Designing a minibinder against BolA

The target is the DNA-binding transcriptional regulator BolA from Alphaproteobacteria, or possibly one domain of it: MSTKTQMEELLENAFSPIFMEVRDVSEAHAGHAGARPGEETHFEVDIISATFAGKSRVQSHRLIHEILQPLLRTTVHALALNVKSS

The starting binder is: SAEEREAARFVLYAFLEANESDVEQTALEPGRVSFRKPGDRVVVAELDPVALARGRVTIDGAEYRARLVPSADGARVLRLRRLQ

Structure prediction before any mutation:
Amino acid sequence: MSTKTQMEELLENAFSPIFMEVRDVSEAHAGHAGARPGEETHFEVDIISATFAGKSRVQSHRLIHEILQPLLRTTVHALALNVKSS
Amino acid sequence: SAEEREAARFVLYAFLEANESDVEQTALEPGRVSFRKPGDRVVVAELDPVALARGRVTIDGAEYRARLVPSADGARVLRLRRLQ
């Protein structure tokens, strides 16, 4: 199962987002520090969920980072987030 | 490394807490944390391992002293103080 699919499943299960886009942007960073040929290491995430309503931006970021820790500790080297409540 | 990734998260949270209202995107990357603001302005925190070991972080070209301090609930939070 790809890292992208694993990320999508983790976020879907945790936040039931009304909108989510997970983008593997590793090719755009090929040759940069932390890039590994053929590996999914750089991701961008746009996520909108009611679970973030009433939370500070720090609280929402902590929740996402916590859910993604299995990937952030292993394969995901870079993560860009755009987080909104619904 | 795991230690560098943990430090990067703490820098991200400290910056967000201090500058909450106009950050559109955050990014954790090897050796850096960045924040995109309206108008495609990007603020970058450089996390050089040598400087970080001495409690130093560069944010948008300015140097900061970074110290992990205990919070009231026993967790650790990062405190940033600008130098000059």

Every structure and binding outcome here is a computer prediction, not a measurement.

Problem: The starting binder is the first working design. Its R5, in the first helix, hydrogen-bonds to the backbone of target L72 and V76, while the backbone of its loop residue V23 bonds to target R57. What do R5V and V23W do?

Solution: The variant is predicted to bind far more weakly and is dropped. No reliable pose emerges. Valine may be too short or tryptophan too bulky, but the effects cannot be separated.

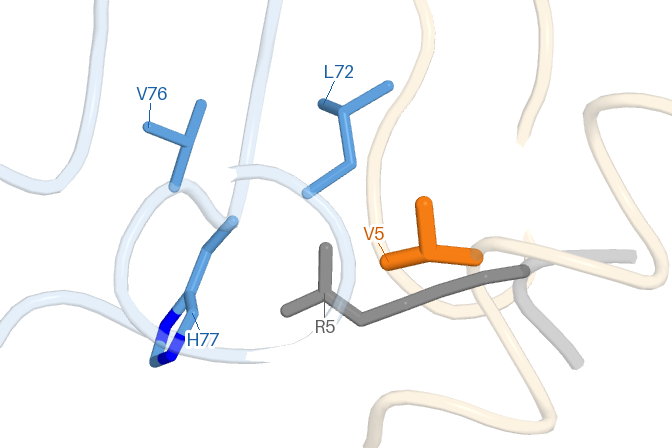
R5V near target L72, V76 and H77, with the old side chain gray, the new one orange and target residues blue. The close-ups each come from a single predicted structure, whose polar contacts are dashed; some don't hold up in repeat predictions, and the text doesn't count them.

Problem: Binder Y13, in the first helix, lies against target V58, H61, R62 and H65, hydrogen-bonding to H65. Binder T26, in the first strand, bonds to target H61 and pairs backbones with L81. How do Y13W and T26M fare?

Solution: The modelled interface deteriorates sharply, leaving no dependable pose, so neither is kept. Both mutations remove a bonding hydroxyl and add bulk, perhaps crowding target H61.

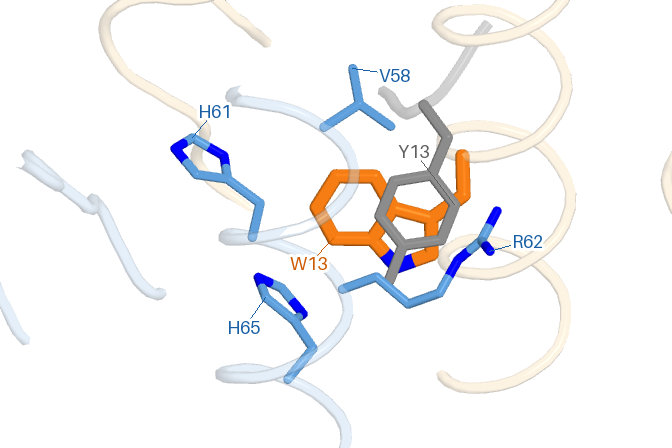
Y13W with target V58, H61, R62 and H65.

Problem: Binder L16, further along the helix, rests on target V58 and H61. What follows from L16S with T26Y, which replaces the threonine bonded to target H61?

Solution: By the model, this variant is much less likely to bind, and it is discarded without a convincing pose. Serine probably gives up hydrophobic packing, while tyrosine may not fit the threonine's space.

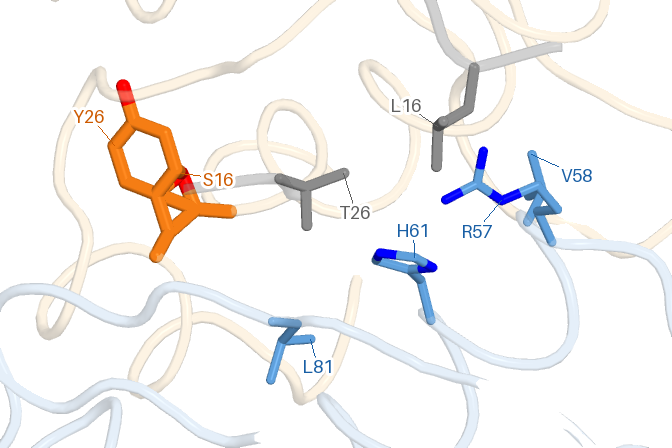
T26Y and L16S, overlaid on the earlier pose, with target R57, V58, H61 and L81.

Problem: Binder R9, in the first helix, leans on target H65, while L68, in the fifth strand, has no lasting target contact. What do R9Q and L68R bring?

Solution: The variant is predicted to bind more tightly and becomes the working design. Q9 only grazes target H65, and R68 makes no lasting contact, so the contacts do not explain the gain.

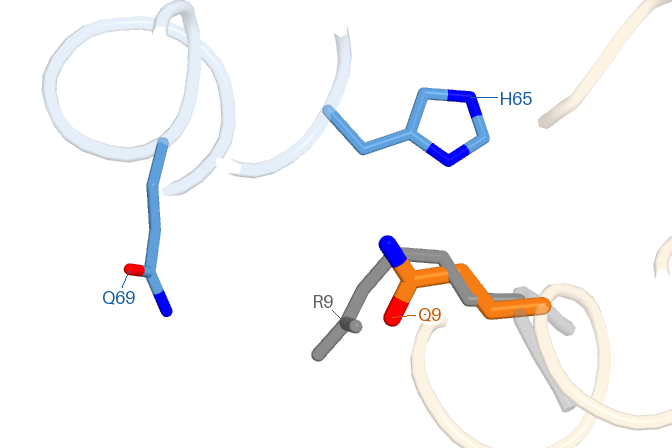
R9Q with target H65 and Q69.

Problem: Binder R5 now lies against target L72 and bonds to its backbone. Binder P30, in the loop after the first strand, touches target H77. What happens with R5N and P30I?

Solution: Predicted binding is far weaker, the pose is uncertain, and the working design stands. Asparagine may cover target L72 poorly, or the loop may need proline's rigidity.

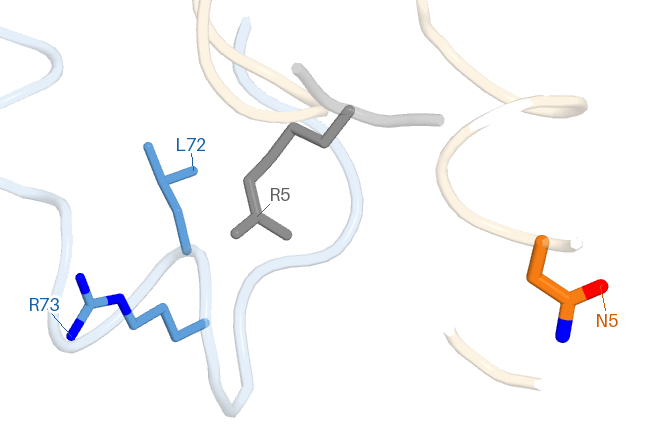
R5N, overlaid on the earlier pose, with target L72 and R73.

Problem: Binder R5 still contacts target L72, and binder loop residue A75 just brushes target R62. How do R5L and A75R change things?

Solution: The modelled interface improves, and both are carried forward. L5 nestles against target L72 and R73, and R75 lies along target R62 despite their like charges. Binder Q9 gains a hydrogen bond to target Q69 and binder L12 reaches target H65, though binder S21 loses its backbone bond to target R57. Added nonpolar packing plausibly helps, but neither mutation can take sole credit.

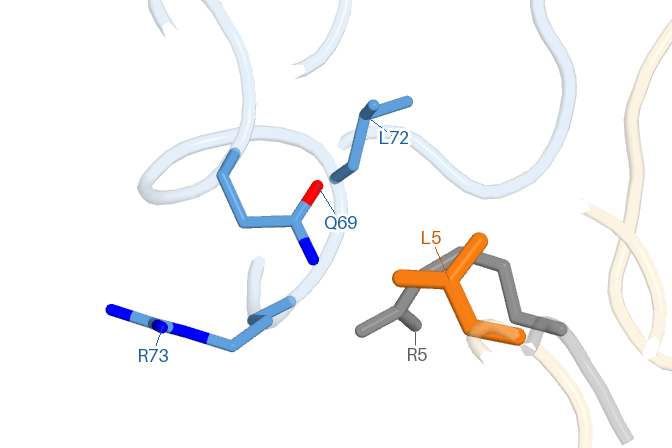
R5L with target Q69, L72 and R73.

Problem: Binder L16 now covers target R57, V58 and H61, and Q25, in the first strand, sits on target A80. What is the effect of L16A and Q25M?

Solution: The variant is far less likely to bind, by the model, and is set aside with no trustworthy pose. Alanine probably leaves a gap where leucine packed, though methionine may contribute.

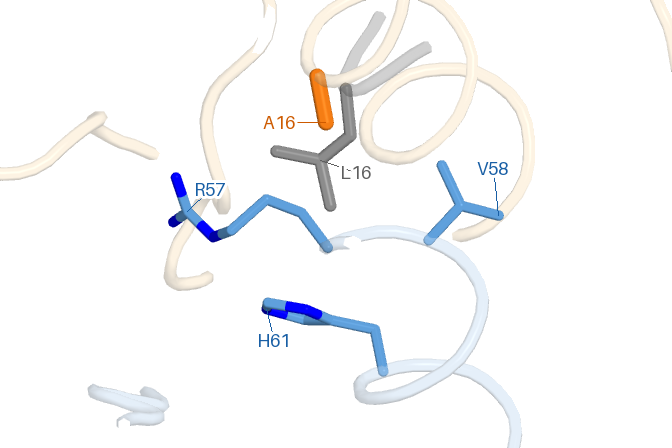
L16A, overlaid on the earlier pose, with target R57, V58 and H61.

Problem: Binder L5 meets target L72 and R73, and binder L16 meets target R57, V58 and H61. What comes of L5E and L16Y?

Solution: The modelled interface deteriorates badly, with no settled pose, and both are rejected. Glutamate could in principle pair with target R73, but it also puts charge beside nonpolar L72. Tyrosine may be too large for the leucine's site.

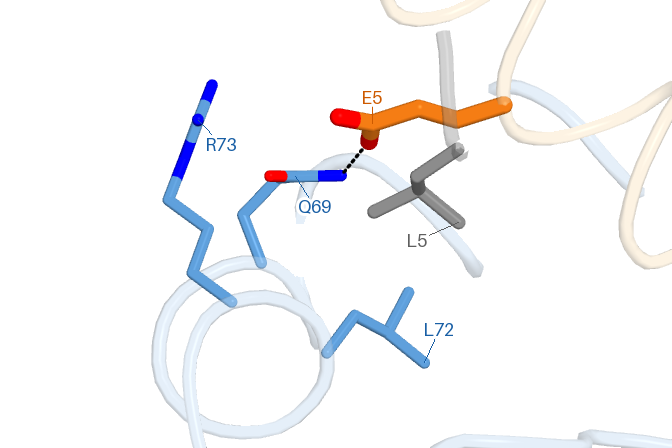
L5E with target Q69, L72 and R73.

Problem: Binder V23 bonds through its backbone to target R57, and binder P30 rests on target H77. These loop residues flank the first strand. How do V23N and P30E fare?

Solution: Binding is predicted to be much weaker, so neither stays. The model cannot place the binder reliably. Altering both loops may unsettle the strand that pairs with the target.

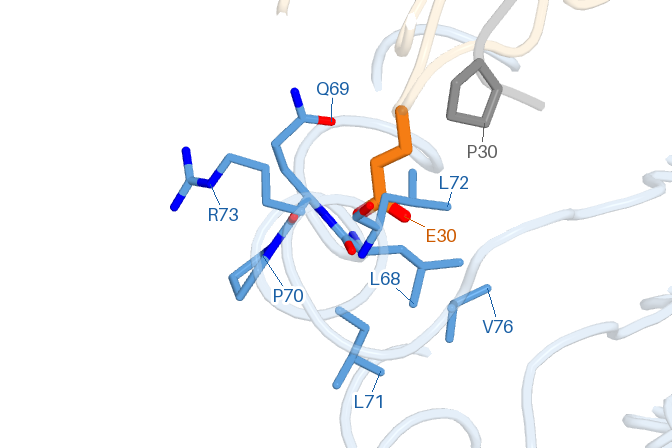
P30E, overlaid on the earlier pose, with target residues including L72, R73 and V76.

Problem: Binder Q9 hydrogen-bonds to target Q69, and binder R75 lies along target R62. What do Q9M and R75P do?

Solution: The variant is predicted to bind far more weakly and is dropped. M9 lies on target H65 without the bond to Q69, and P75 loses steady contact. Binder L12 leaves target H61 and H65, and binder L5 leaves target R73. New contacts, including a salt bridge from binder D22 to target R57, apparently cannot offset the looser helix packing.

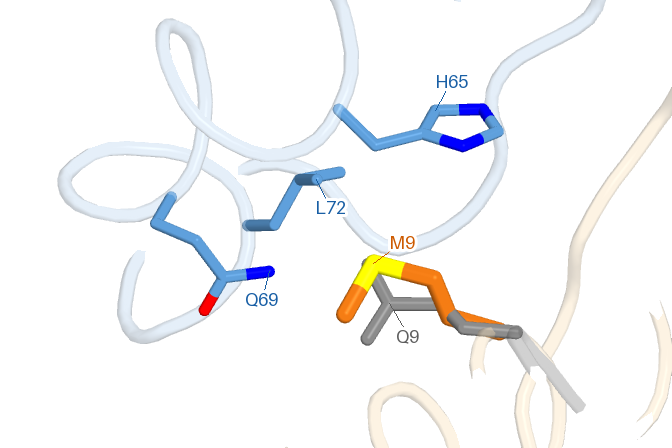
Q9M with target H65, Q69 and L72.

Problem: Binder E4 and F10 belong to the first helix, and neither touches the target consistently. What follows from E4A and F10L?

Solution: By the model, this variant is more likely to bind, and it becomes the working design. Neither new residue makes steady contact either. Alanine and leucine both favor helices, so an indirect effect is possible, but the contacts offer no explanation.

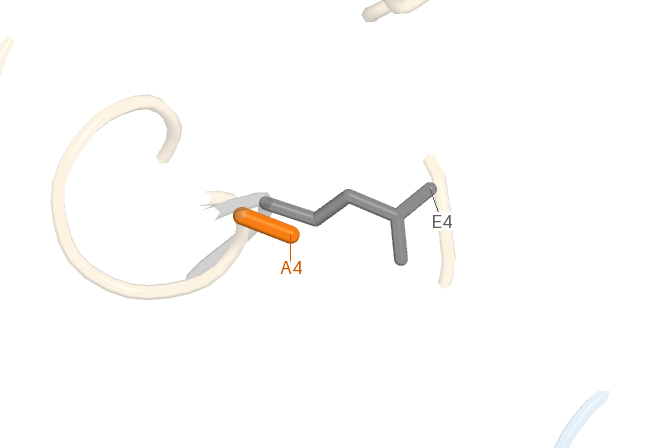
E4A, with no target residue near enough to draw.

Problem: Binder E24, in the first strand, makes a backbone hydrogen bond with target N82. Binder R75 lies along target R62 and now forms a salt bridge with E66. What about E24D and R75Q?

Solution: Predicted binding is about the same, and the working design is retained. D24 keeps the backbone bond, and Q75 still touches target R62. Losing the salt bridge may be balanced by relief of repulsion, or by binder E29 gaining contact with target H77 and A78.

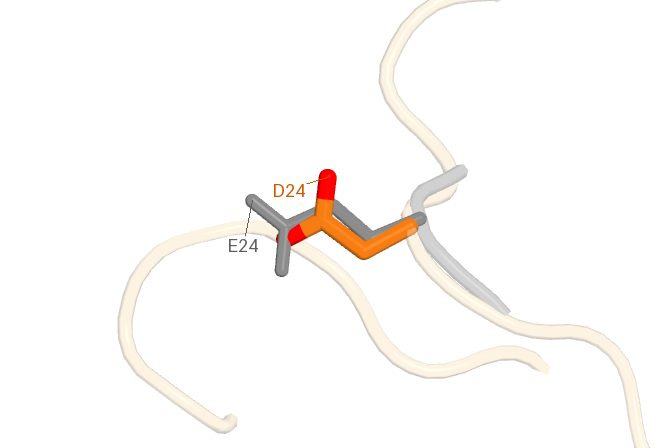
E24D, with no target residue near enough to draw.

Problem: Binder Y13 lies against target V58, H61, R62 and H65, bonding to H65, and the backbone of binder V23 bonds to target R57. What do Y13F and V23E do?

Solution: The modelled interface deteriorates greatly, and the variant is discarded. F13 keeps the packing without the hydrogen bond, and E23 keeps the backbone bond. Binder Q9 switches its bond from target Q69 to H65, and binder L12 loses target H65. The lost hydroxyl or the new charge could be responsible.

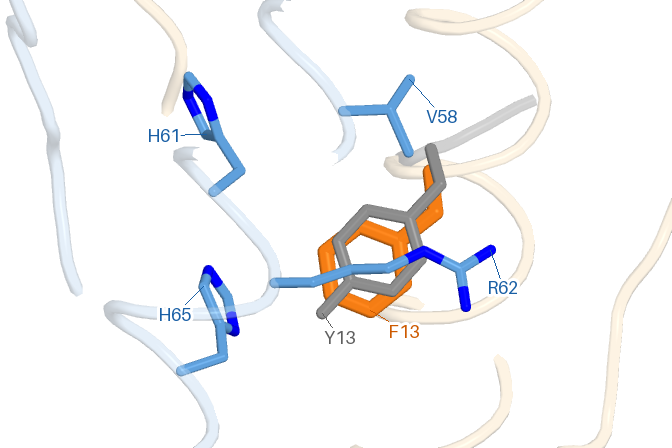
Y13F with target V58, H61, R62 and H65.

Problem: Binder L28, in the first strand, touches target H65 and pairs backbones with L79. Binder L16 covers target R57, V58 and H61. How do L16Q and L28Y fare?

Solution: The model finds binding much less likely and gives no firm pose, so both are dropped. Glutamine may be too polar for its site, and tyrosine may crowd the strand pairing.

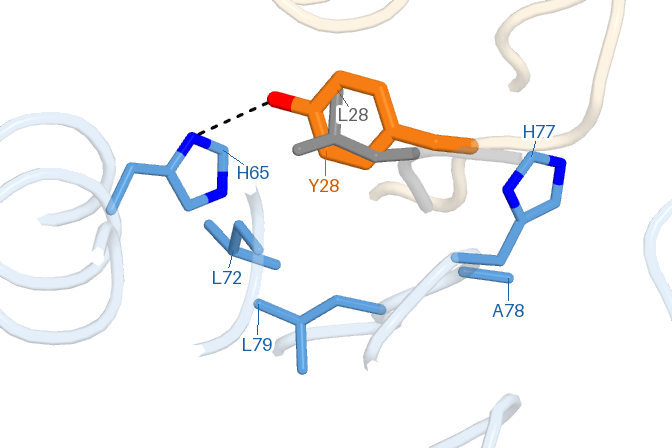
L28Y with target H65, L72, H77, A78 and L79.

Problem: Next to binder L16, which rests on target R57, V58 and H61, binder E17 only skims target V58. What results from L16E and E17M?

Solution: The variant is predicted to bind much more weakly, lacks a credible pose and is not kept. Any attraction between glutamate and target R57 probably fails to replace leucine's packing, though methionine's part is unknown.

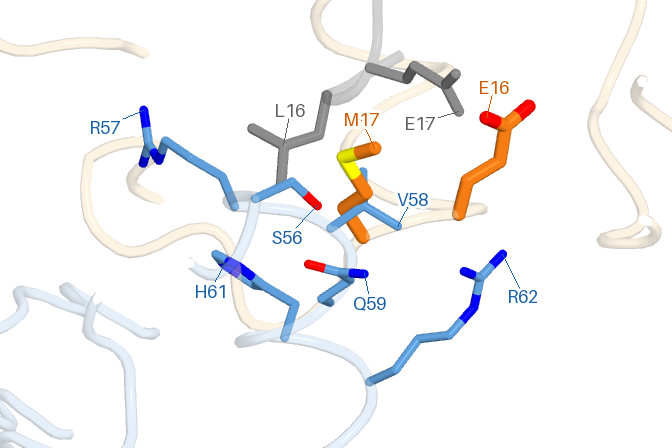
L16E and E17M, overlaid on the earlier pose, with target residues including R57, V58 and H61.

Problem: Binder E17 skims target V58, and E29, in the first strand, lightly touches target H77 and A78. What do E17K and E29I do?

Solution: The modelled interface deteriorates markedly, and the working design stands. I29 settles on target A78 and K17 has no lasting contact. The binder shifts, with its L5 losing target R73 and its Q9 and L12 losing their packing on target H65. Trading acidic residues for a lysine and an isoleucine may be unfavorable against this arginine-rich face.

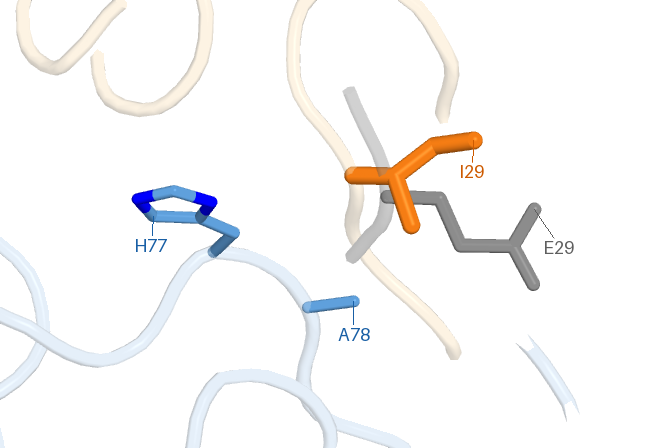
E29I with target H77 and A78.

Problem: Binder A27, in the first strand, sits on target A80, and the backbone of binder V23 bonds to target R57. What is the effect of V23A and A27V?

Solution: Predicted binding hardly changes, and neither is adopted. Both contacts persist, suggesting that these positions tolerate small nonpolar side chains. Binder E29 gains packing on target A78, while binder Q9 and L12 lose theirs on target H65.

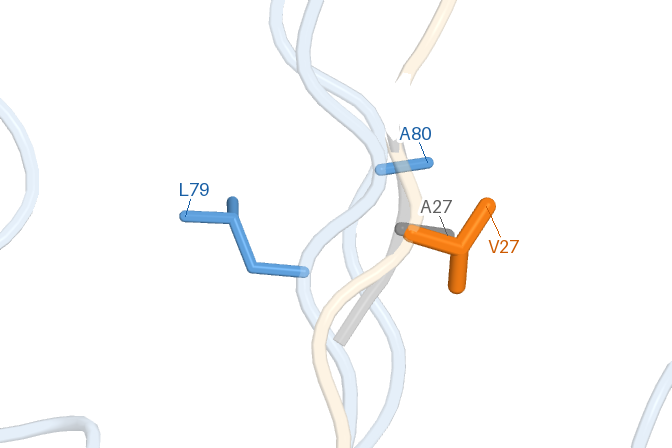
A27V with target L79 and A80.

Problem: Binder L16 lies on target R57, V58 and H61, with binder E17 at the edge of target V58. What happens with L16D and E17W?

Solution: By the model, binding is far less likely, and the variant is rejected with no clear pose. Aspartate is short, charged and poor in helices, so it probably cannot stand in for leucine. The large tryptophan may add to the problem.

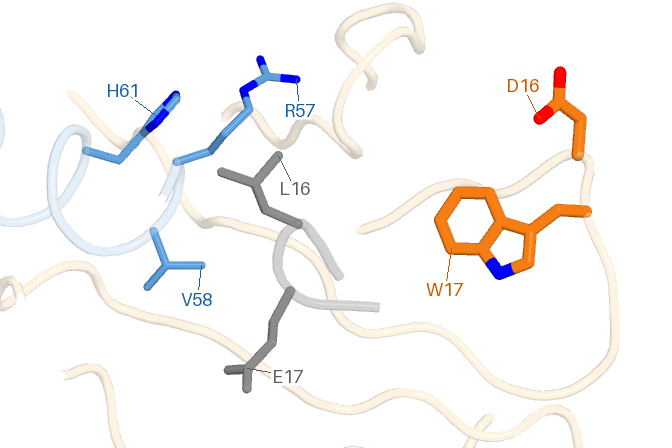
L16D and E17W, overlaid on the earlier pose, with target R57, V58 and H61.

Problem: Binder Y13 packs against the target helix and bonds to its H65, and the backbone of binder loop residue E20 bonds to target R57. How do Y13F and E20A fare?

Solution: The modelled interface is about as good as before, and the working design is unchanged. F13 stays on target H61, R62 and H65 but leaves V58, and binder Q9 takes up a bond to target H65. A20 keeps the backbone bond and also packs against target R57. The tyrosine hydroxyl therefore seems dispensable here, which points to V23E in the earlier pairing, unless E20A compensates.

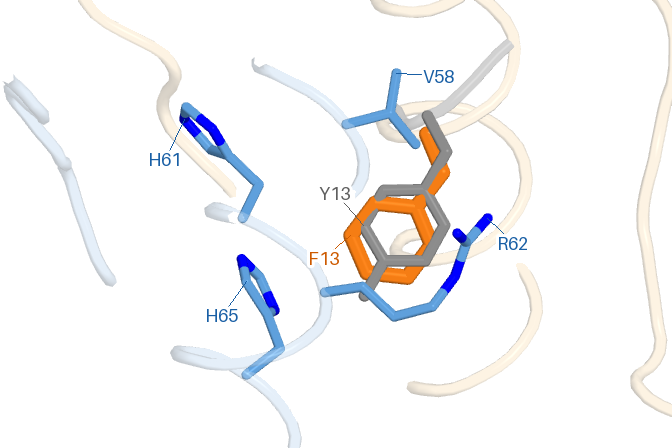
Y13F with target V58, H61, R62 and H65.

The best design carries E4A, R5L, R9Q, F10L, L68R and A75R. It has a confidently modelled interface and is predicted to bind far more tightly than the starting binder: SAEALEAAQLVLYAFLEANESDVEQTALEPGRVSFRKPGDRVVVAELDPVALARGRVTIDGAEYRARRVPSADGRRVLRLRRLQ

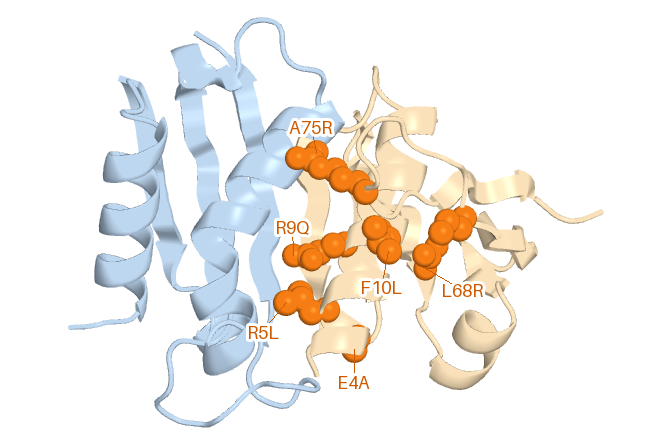
The final complex, with the target pale blue, the binder pale orange and the changed side chains as orange spheres.

The predictions favor a binder helix laid along the target's helical face. That means leucine at binder position 5 against target L72 and R73, glutamine at 9 bonding to target Q69, leucine at 12 on target H61 and H65, and tyrosine or phenylalanine at 13 over target H61, R62 and H65. Leucine at 16 covers target R57, V58 and H61. Every variant replacing it with a smaller, polar, charged or aromatic residue is predicted to bind far more weakly, although each carries a second mutation.

They also favor a binder strand paired with the target's, with T26 opposite target L81 and bonded to H61, L28 opposite target L79, and P30 following. Backbone bonds from binder positions 20 and 23 to target R57, and from 24 to target N82, allow some side-chain variation. Arginine or glutamine serves at binder position 75, beside target R62. On the evidence of these paired mutations, the predictions argue against added bulk at binder positions 13, 26 and 28, large or polar residues at 23, valine, asparagine or glutamate at 5, and changes that loosen the helix as a whole from the target.